Target, a bacterial L-asparaginase 1: MRHLTLITTGGTIEKTFNESSGAMENTHSVLPRMLRRIRLVDTRVNVIELMSKDSLLMTDDDRRRIADAVHAAGGGPGLVTESTGIVVLHGTDTLALTGEALHARFPEPRVPIILTGAMRPFEMTRSDALQNLTESLFAAGVLGPGVYCVAHGRALPFPGVEKDREARTFARRAGA

Starting minibinder, 66 residues: NGVLFYMGRVTEIDDPNAIVKARLVAASDPDLVTAEALAASERFMRRFMKRLRELLREQEEAKRKQ

Predicted starting complex, target first:
């Protein structure tokens, strides 16, 4: 039995379109719809709604709170580690900043710690949201301990991950 | 076997009287939704919240001592 912890912080991957405002919102209403489309055998996922923020508006205190949540879920040193893998849903614009902070905080984590997000929301055509969520839940059960960005068919270890805005994906820094 | 999802919100983290209950978010097989499975998710969430509150208190205490 895999015990995964899914920590949500906002971002396009979990947004739904709000017809009354005409805007994308961080309401988490789309996440249950995505999870229902994923079949996982011998797996339990605990979902923790930690915050709901545009990643461009996140502060250092917000990233510290994410790191504290990862620690509390079993990512850091401690007596109890029920979680066998941790997935963090995060906006893509500053995902790499949070990943570097997690790597600095947990240079030798006890489990895989995975950050992911989406370039396009689930409700739009050609969305990567369901793909990246599915890949991250799989990767959390098979990767060794470390901090990773998982998206678009790749697992990129920190440190040295950045957003490639032209390619609309993530990449490792040259020389990494 | 299938997938059980629990959803809890951290907005209750500063209230020591907040009731922490697991609720089903999604399941791939409804026959896996049992009282034991929900109770296990509640125990995890209670332990998680306790640990997170401790860490946040430690951070605030460290700031005041600077």
């Amino acid at each position: 039995m895999r015990h995964l912890t899914l920590i949500t912080t906002g971002g396009t991957i979990e947004k739904t379109f709000n017809e009354s405002s005409g805007a994308m919102e961080n309401t988490h209403s789309v996440l249950p719809r995505m999870l229902r489309r994923i079949r996982l055998v011998d797996t339990r996922v605990n979902v923790i709604e930690l915050m709901s923020k545009d990643s461009l508006l996140m502060t250092d205190d917000d990233r510290r709170r994410i790191a504290d949540a990862v620690h509390a879920a079993g990512g850091g040193p401690g007596l109890v580690t029920e979680s066998t893998g941790i997935v963090v849903l995060h906006g893509t614009d500053t995902l790499a900043l949070t990943g570097e902070a997690l790597h600095a905080r947990f240079p030798e984590p006890r489990v895989p710690i995975i950050l992911t997000g989406a370039m396009r929301p689930f409700e739009m055509t050609r969305s990567d949201a369901l793909q990246n969520l599915t890949e991250s839940l799989f990767a959390a059960g098979v990767l060794g301990p470390g901090v990773y960005c998982v998206a678009h068919g790749r697992a990129l270890p920190f440190p040295g991950v950045e957003k490639d805005r032209e390619a609309r994906t993530f990449a490792r820094r040259a020389g990494a | 076997n299938g997938v059980l999802f629990y959803m809890g919100r951290v907005t209750e983290i500063d209230d020591p009287n907040a009731i922490v209950k697991a609720r089903l978010v999604a399941a791939s097989d409804p026959d896996l939704v049992t009282a034991e499975a929900l109770a296990a998710s509640e125990r995890f969430m209670r332990r998680f919240m306790k640990r997170l509150r401790e860490l946040l208190r430690e951070q605030e205490e460290a700031k005041r001592k600077q």

The site centred on a target strand running from Thr43 to Glu49. On one side lay a target helix bearing Pro32, Leu35 and Arg36; on the other lay the helix spanning Arg64 to Ala73 and the loop from Leu79 to Ser83. The starting binder met this surface with two strands and a helix. Every structure and effect reported here came from computational prediction, not measurement.

In the Gly2His/Val3Leu/Phe44Asn variant, the binder's predicted hold on the target was far weaker than the starting design's. Binder loop residues Gly2 and Val3 had only grazed the target, while Phe44, on the binder helix, had rested against target Asn46. The variant could not be placed reliably, so no new contacts were available to explain the drop.

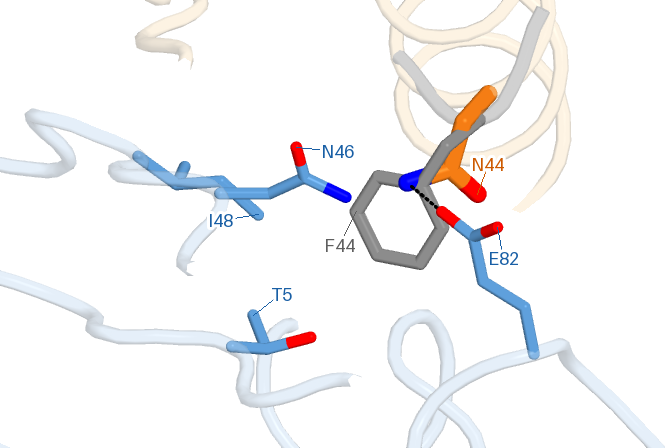
Phe44Asn, with the old side chain in gray, the new one in orange, and target Thr5, Asn46, Ile48 and Glu82 in blue. These views use one predicted model apiece and draw its polar contacts as dashes; some don't hold up in repeat predictions, and the text doesn't count them.

Carrying Phe44Val alone, the binder was predicted to bind worse than the starting design. Valine touched target Glu82 instead of Asn46, and binder Arg47 lost its salt bridge to that glutamate. The short, branched side chain probably could not cover the surface that the ring had reached.

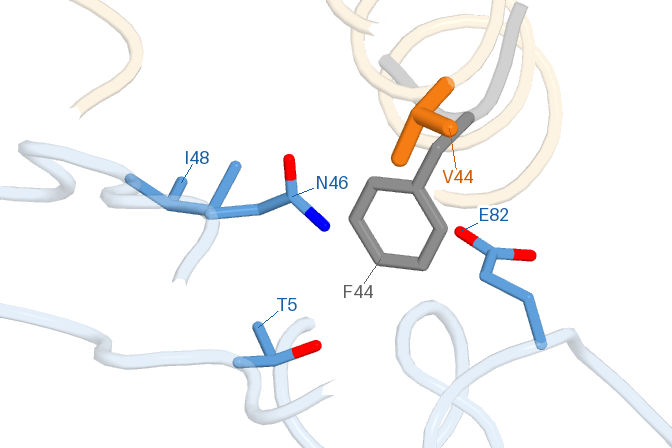
Phe44Val beside target Thr5, Asn46, Ile48 and Glu82.

With Asn1Ile/Gly2Ser/Arg51Lys/Leu55Phe on the binder, computed affinity decreased relative to the start. The new N-terminal residues remained peripheral. On the binder helix, Lys51 reached target Leu79 as well as Ala72, while Phe55 lost leucine's contact with Ala72. The binder shifted, and its Gly8 lost a backbone hydrogen bond to target Glu49, a plausible cost that could not be assigned to one replacement.

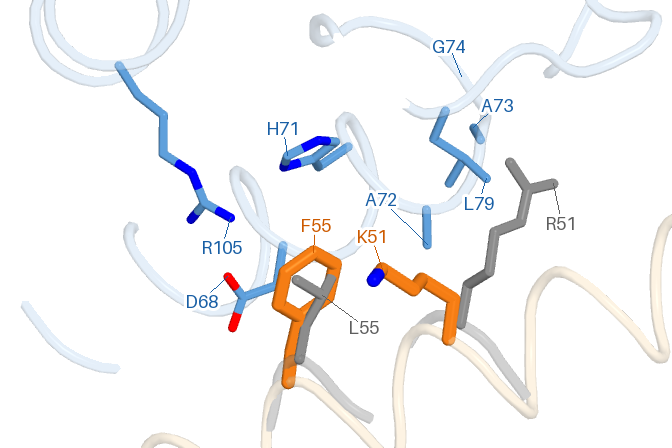
Leu55Phe and Arg51Lys near target Asp68, His71, Ala72 and Leu79.

Versus the starting design, Gly2Ser/Ser28Asn/Ser41Asp/Leu55Ala was predicted to bind worse. Binder loop positions 2 and 28 stayed at the fringe. On the helix, Asp41 lacked serine's hydrogen bond to target Asn46, and the small Ala55 still met target Asp68 but not His71 or Ala72. Either loss could have contributed.

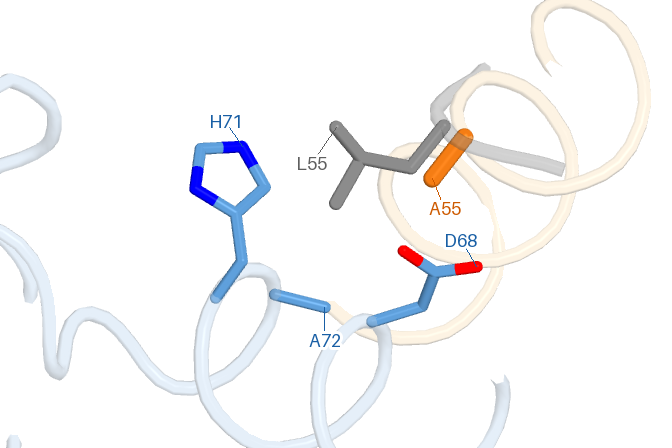
Leu55Ala opposite target Asp68, His71 and Ala72.

For the starting binder, Val3Asn/Tyr6Arg/Ser28Tyr/Phe44Val greatly hindered predicted binding. Of the residues replaced, only Phe44 had made substantial contact, and the variant had no dependable modelled placement. Phe44Val alone had cost less, suggesting that the other replacements added to the harm.

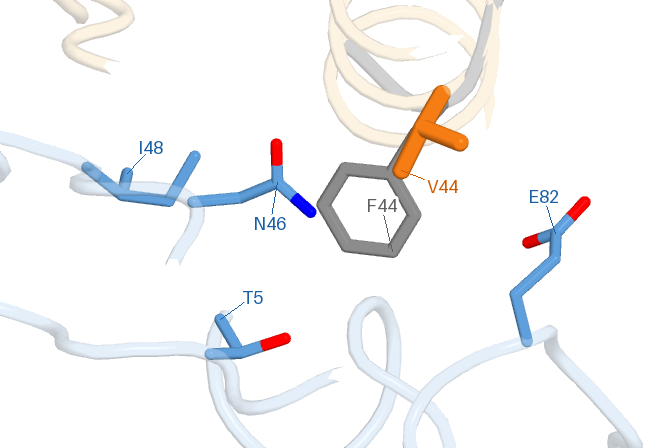
Phe44Val with target Thr5, Asn46, Ile48 and Glu82.

In the Val10Asn/Arg51Asn/Glu54Lys variant, the modelled hold on the target was stronger than at the start. Binder Asn10 kept valine's contacts with target Glu49 and Leu50. Where binder Arg51 had simply leaned on target Ala72, Asn51 also hydrogen-bonded to its backbone and met target Leu79, which binder Lys54 now brushed. The short amide may have suited the end of the target helix, offsetting salt bridges lost by binder Arg47 and Lys63, though its effect was not isolated. This became the best design so far, and all three replacements were carried forward.

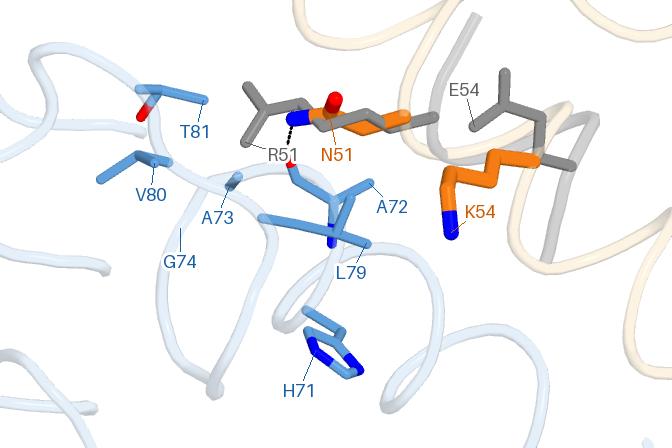
Arg51Asn and Glu54Lys near target Ala72 and Leu79.

Carrying Phe48Ile, the binder was expected to bind worse than the best design so far. From the binder helix, Phe48 had spanned target Ile48, Ala69, Ala72 and Ala73; isoleucine no longer reached Ala69. A broad ring probably covered this alanine-rich patch better than a smaller branched side chain.

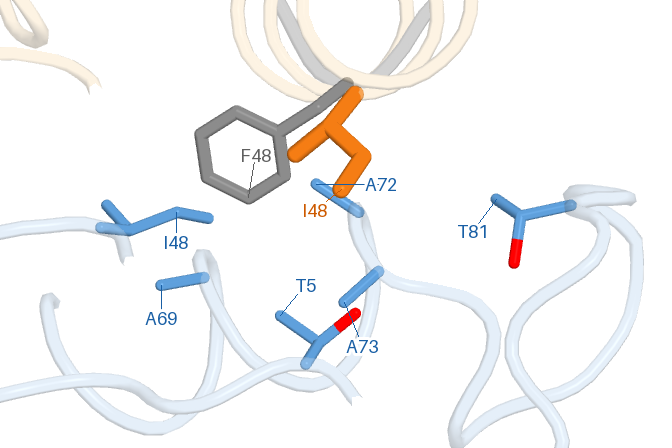
Binder Phe48Ile against target Ile48, Ala69, Ala72 and Ala73.

With Leu4Ser/Tyr6Phe/Gly8Trp/Leu52Met, predicted affinity increased relative to the best design so far. Binder positions 4, 6 and 8 kept their backbone hydrogen bonds along target Val45, Val47 and Glu49, and the flexible Met52 added target Ala69 to leucine's contacts. Binder Phe5 and Met7 settled onto target Pro32, with Phe5 also meeting Arg36. Better seating of either strand or helix could have been responsible. All four replacements were kept.

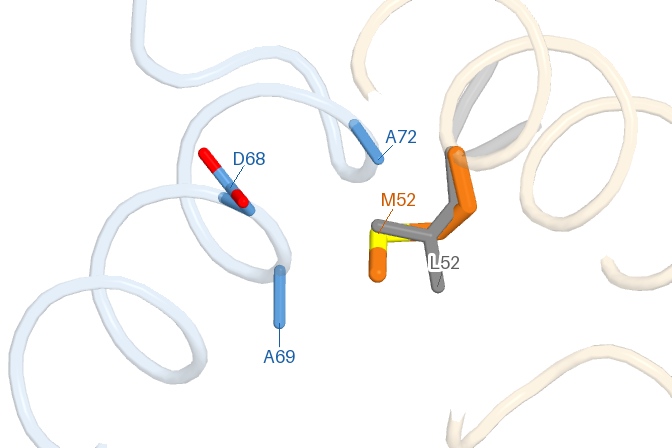
Leu52Met beside target Asp68, Ala69 and Ala72.

Versus this new best design, Asn1Asp/Ala27Leu/Phe44Tyr was computed to bind worse. Binder Asp1 gained a salt bridge to target Arg39. On the second binder strand, Leu27 touched target Pro32 but lacked alanine's backbone hydrogen bond to Arg36. Binder Tyr44 hydrogen-bonded to target Thr5 while losing Ile48 and Glu82. The new polar contacts apparently did not repay those losses.

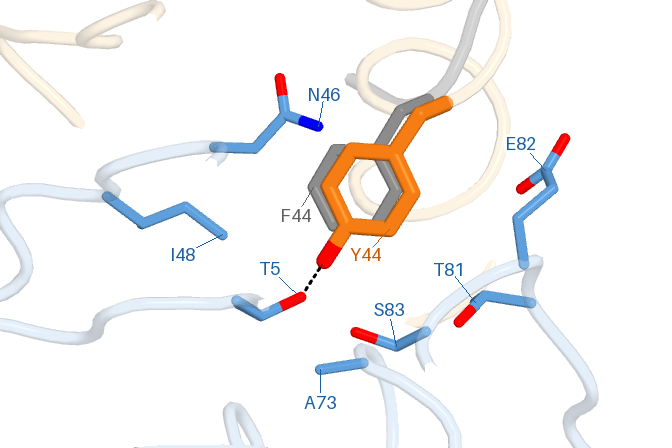
Phe44Tyr among target Thr5, Asn46, Ile48, Thr81 and Glu82.

For the best design so far, Val3Leu/Phe5Val/Phe6Thr hindered predicted binding. Binder Leu3 gained a backbone hydrogen bond to target Leu40, and Thr6 preserved the strand pairing. However, binder Val5 fell short of target Pro32 and Arg36, and binder Ala27 and Asp29 also let go of Arg36. The ring at position 5 may have helped organize that corner.

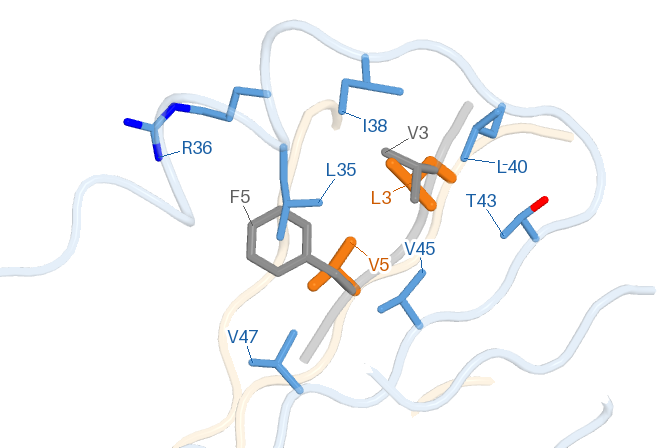
Val3Leu and Phe5Val near target Leu35, Arg36, Leu40 and Val45.

In the Phe6Leu/Met7Arg/Arg9Leu variant, the predicted hold was weaker than that of the best design so far. Binder Met7 had lain on a largely nonpolar patch including target Pro32 and Val47, and binder Arg9 had formed a salt bridge with target Glu49. Neither successor kept a steady contact, plausibly because charge and hydrophobicity were now misplaced. The binder shifted: its Leu6 moved to target Pro32, and its Lys21 and Arg23 paired with the target strand instead.

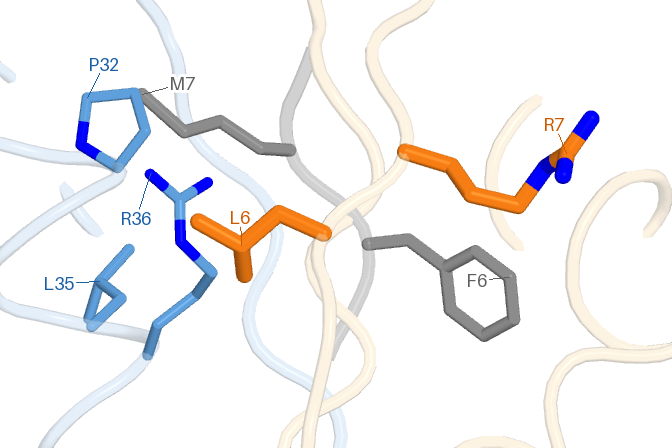
Met7Arg and Phe6Leu near target Pro32, Leu35 and Arg36, with the old binder laid onto the new pose.

Carrying Val3Ile, the binder was predicted to bind much like the best design so far. This loop residue stayed on target Leu35 and traded Leu40 for Val45, apparently an even exchange of hydrophobic contacts. Valine was retained.

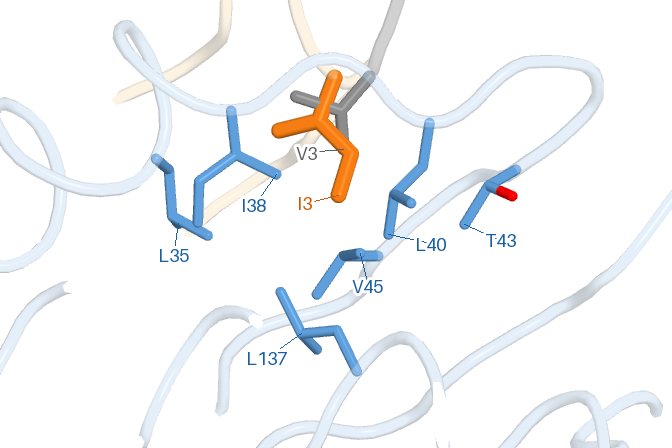
Val3Ile among target Leu35, Leu40 and Val45.

With Phe5Ala/Phe6Ile/Asn51His, modelled affinity decreased relative to the best design so far. Binder Ile6 maintained the backbone pairing, but Ala5 scarcely reached the target, and binder Ala27 and Asp29 again released target Arg36. Binder His51 stayed against target Ala72 and Leu79 without asparagine's hydrogen bond. Either region could have accounted for the decline.

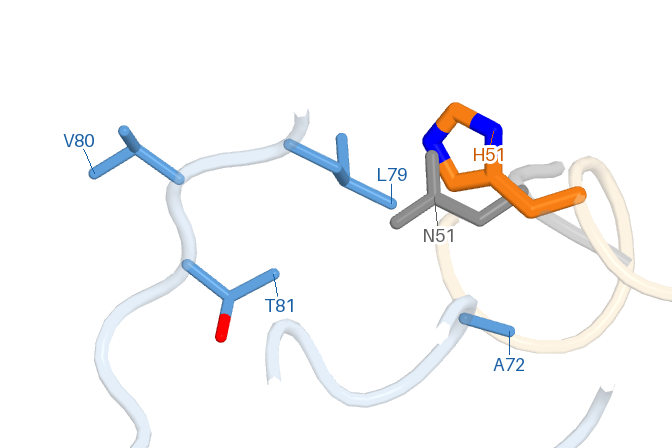
Asn51His beside target Ala72 and Leu79.

Versus the best design so far, Ser4Leu/Asn51Arg/Met52Leu, which restored three starting residues, was predicted to bind worse. Binder Leu4 added a backbone hydrogen bond to target Thr43, and Arg51 preserved the bond to target Ala72. Binder Leu52, however, lost target Ala69 and Ala72, and binder Phe5 left target Pro32 and Arg36. Poorer side-chain packing seemed the likeliest cause.

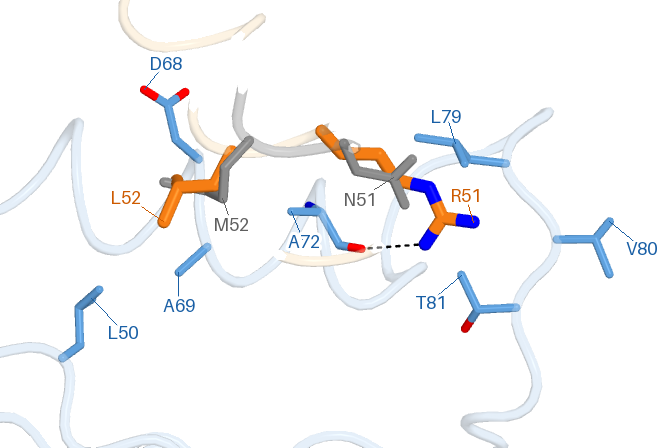
Asn51Arg and Met52Leu near target Asp68, Ala69, Ala72 and Leu79.

For the best design so far, Asp29Glu was roughly neutral for predicted binding. The longer loop side chain kept the salt bridge to target Arg36 and also lay against it, suggesting that either acid could serve. Aspartate stayed.

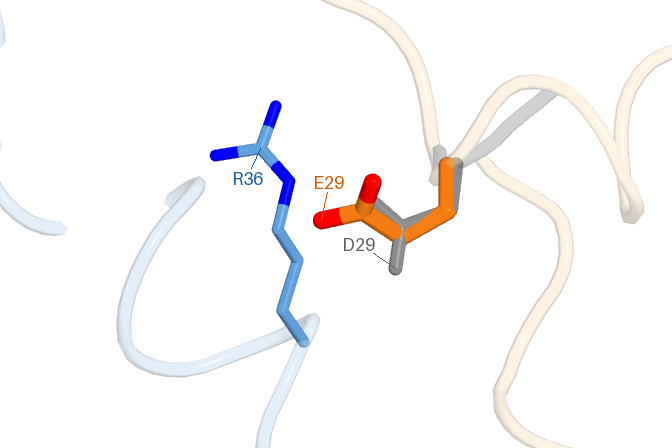
Asp29Glu with target Arg36.

In the Gly2Lys/Ala37Glu/Ser41Tyr/Phe44Leu variant, the computed hold was far weaker than that of the best design so far. Binder Lys2 remained marginal, and Glu37 gained a salt bridge to target Arg44. Further along the binder helix, the bulky Tyr41 lost serine's hydrogen bond to target Asn46, while Leu44 kept target Glu82 but gave up Thr5, Asn46, Ile48 and Thr81. These neighbouring losses probably outweighed the new charge pair.

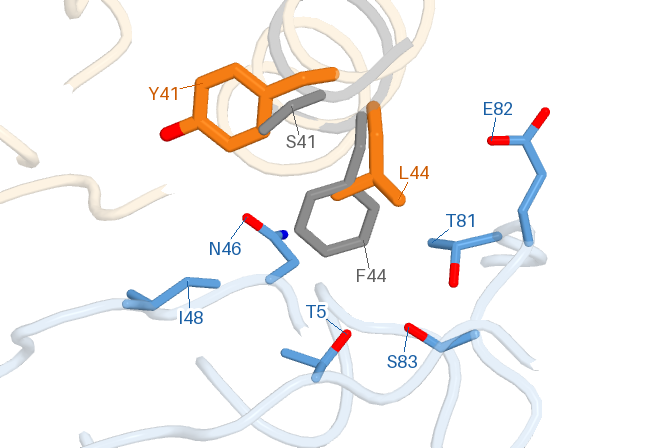
Phe44Leu and Ser41Tyr near target Thr5, Asn46, Ile48, Thr81 and Glu82.

Carrying Asn10Val, the binder was predicted to bind far better than the best design so far. Restoring the starting valine kept the backbone hydrogen bond to target Glu49 and added packing against Glu49 and Leu50. Binder Ile13 also met target Arg65, and binder Asp15 formed a salt bridge with it. Valine's nonpolar surface and preference for strands probably steadied this end of the pairing. The replacement was kept, and it suggested that Val10Asn/Arg51Asn/Glu54Lys had improved despite Asn10.

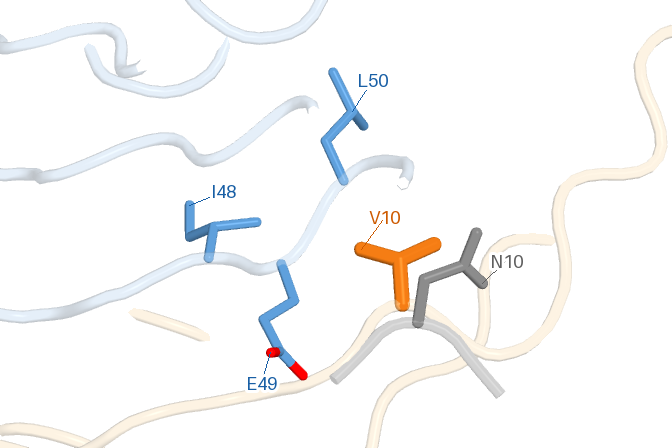
Asn10Val beside target Ile48, Glu49 and Leu50.

The best design overall carried Leu4Ser/Tyr6Phe/Gly8Trp/Arg51Asn/Leu52Met/Glu54Lys and was predicted, with a confidently modelled interface, to bind far better than the start.

Final sequence: NGVSFFMWRVTEIDDPNAIVKARLVAASDPDLVTAEALAASERFMRRFMKNMRKLLREQEEAKRKQ

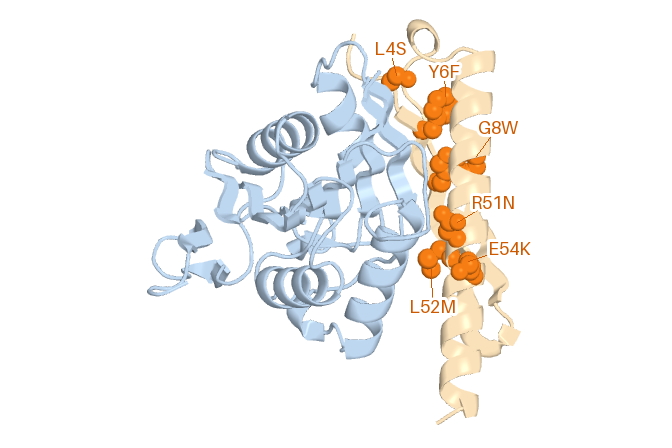
The final complex, with the target in pale blue, the binder in pale orange and side chains that differ from the start as orange spheres.

Overall, the predictions favored a binder whose backbone at positions 4, 6, 8 and 10 paired with target Val45, Val47 and Glu49, alongside a helix presenting large nonpolar side chains. Single replacements gave the firmest evidence: binder Val10 over asparagine beside target Leu50, binder Phe44 over valine at target Asn46, and binder Phe48 over isoleucine on the target's alanine patch.

Grouped replacements gave softer support for nonpolar binder Phe5 and Met7 near target Pro32, positive Arg9 at target Glu49, small polar Ser41 at target Asn46, and a hydrogen-bond donor at 51 with nonpolar Met52 and Leu55 along the target helix. Binder position 3 accepted valine or isoleucine, and position 29 either acid. The predictions disfavored designs that shrank the rings at binder positions 5, 44 or 48, displaced the paired strand, or gained a peripheral salt bridge while giving up central packing.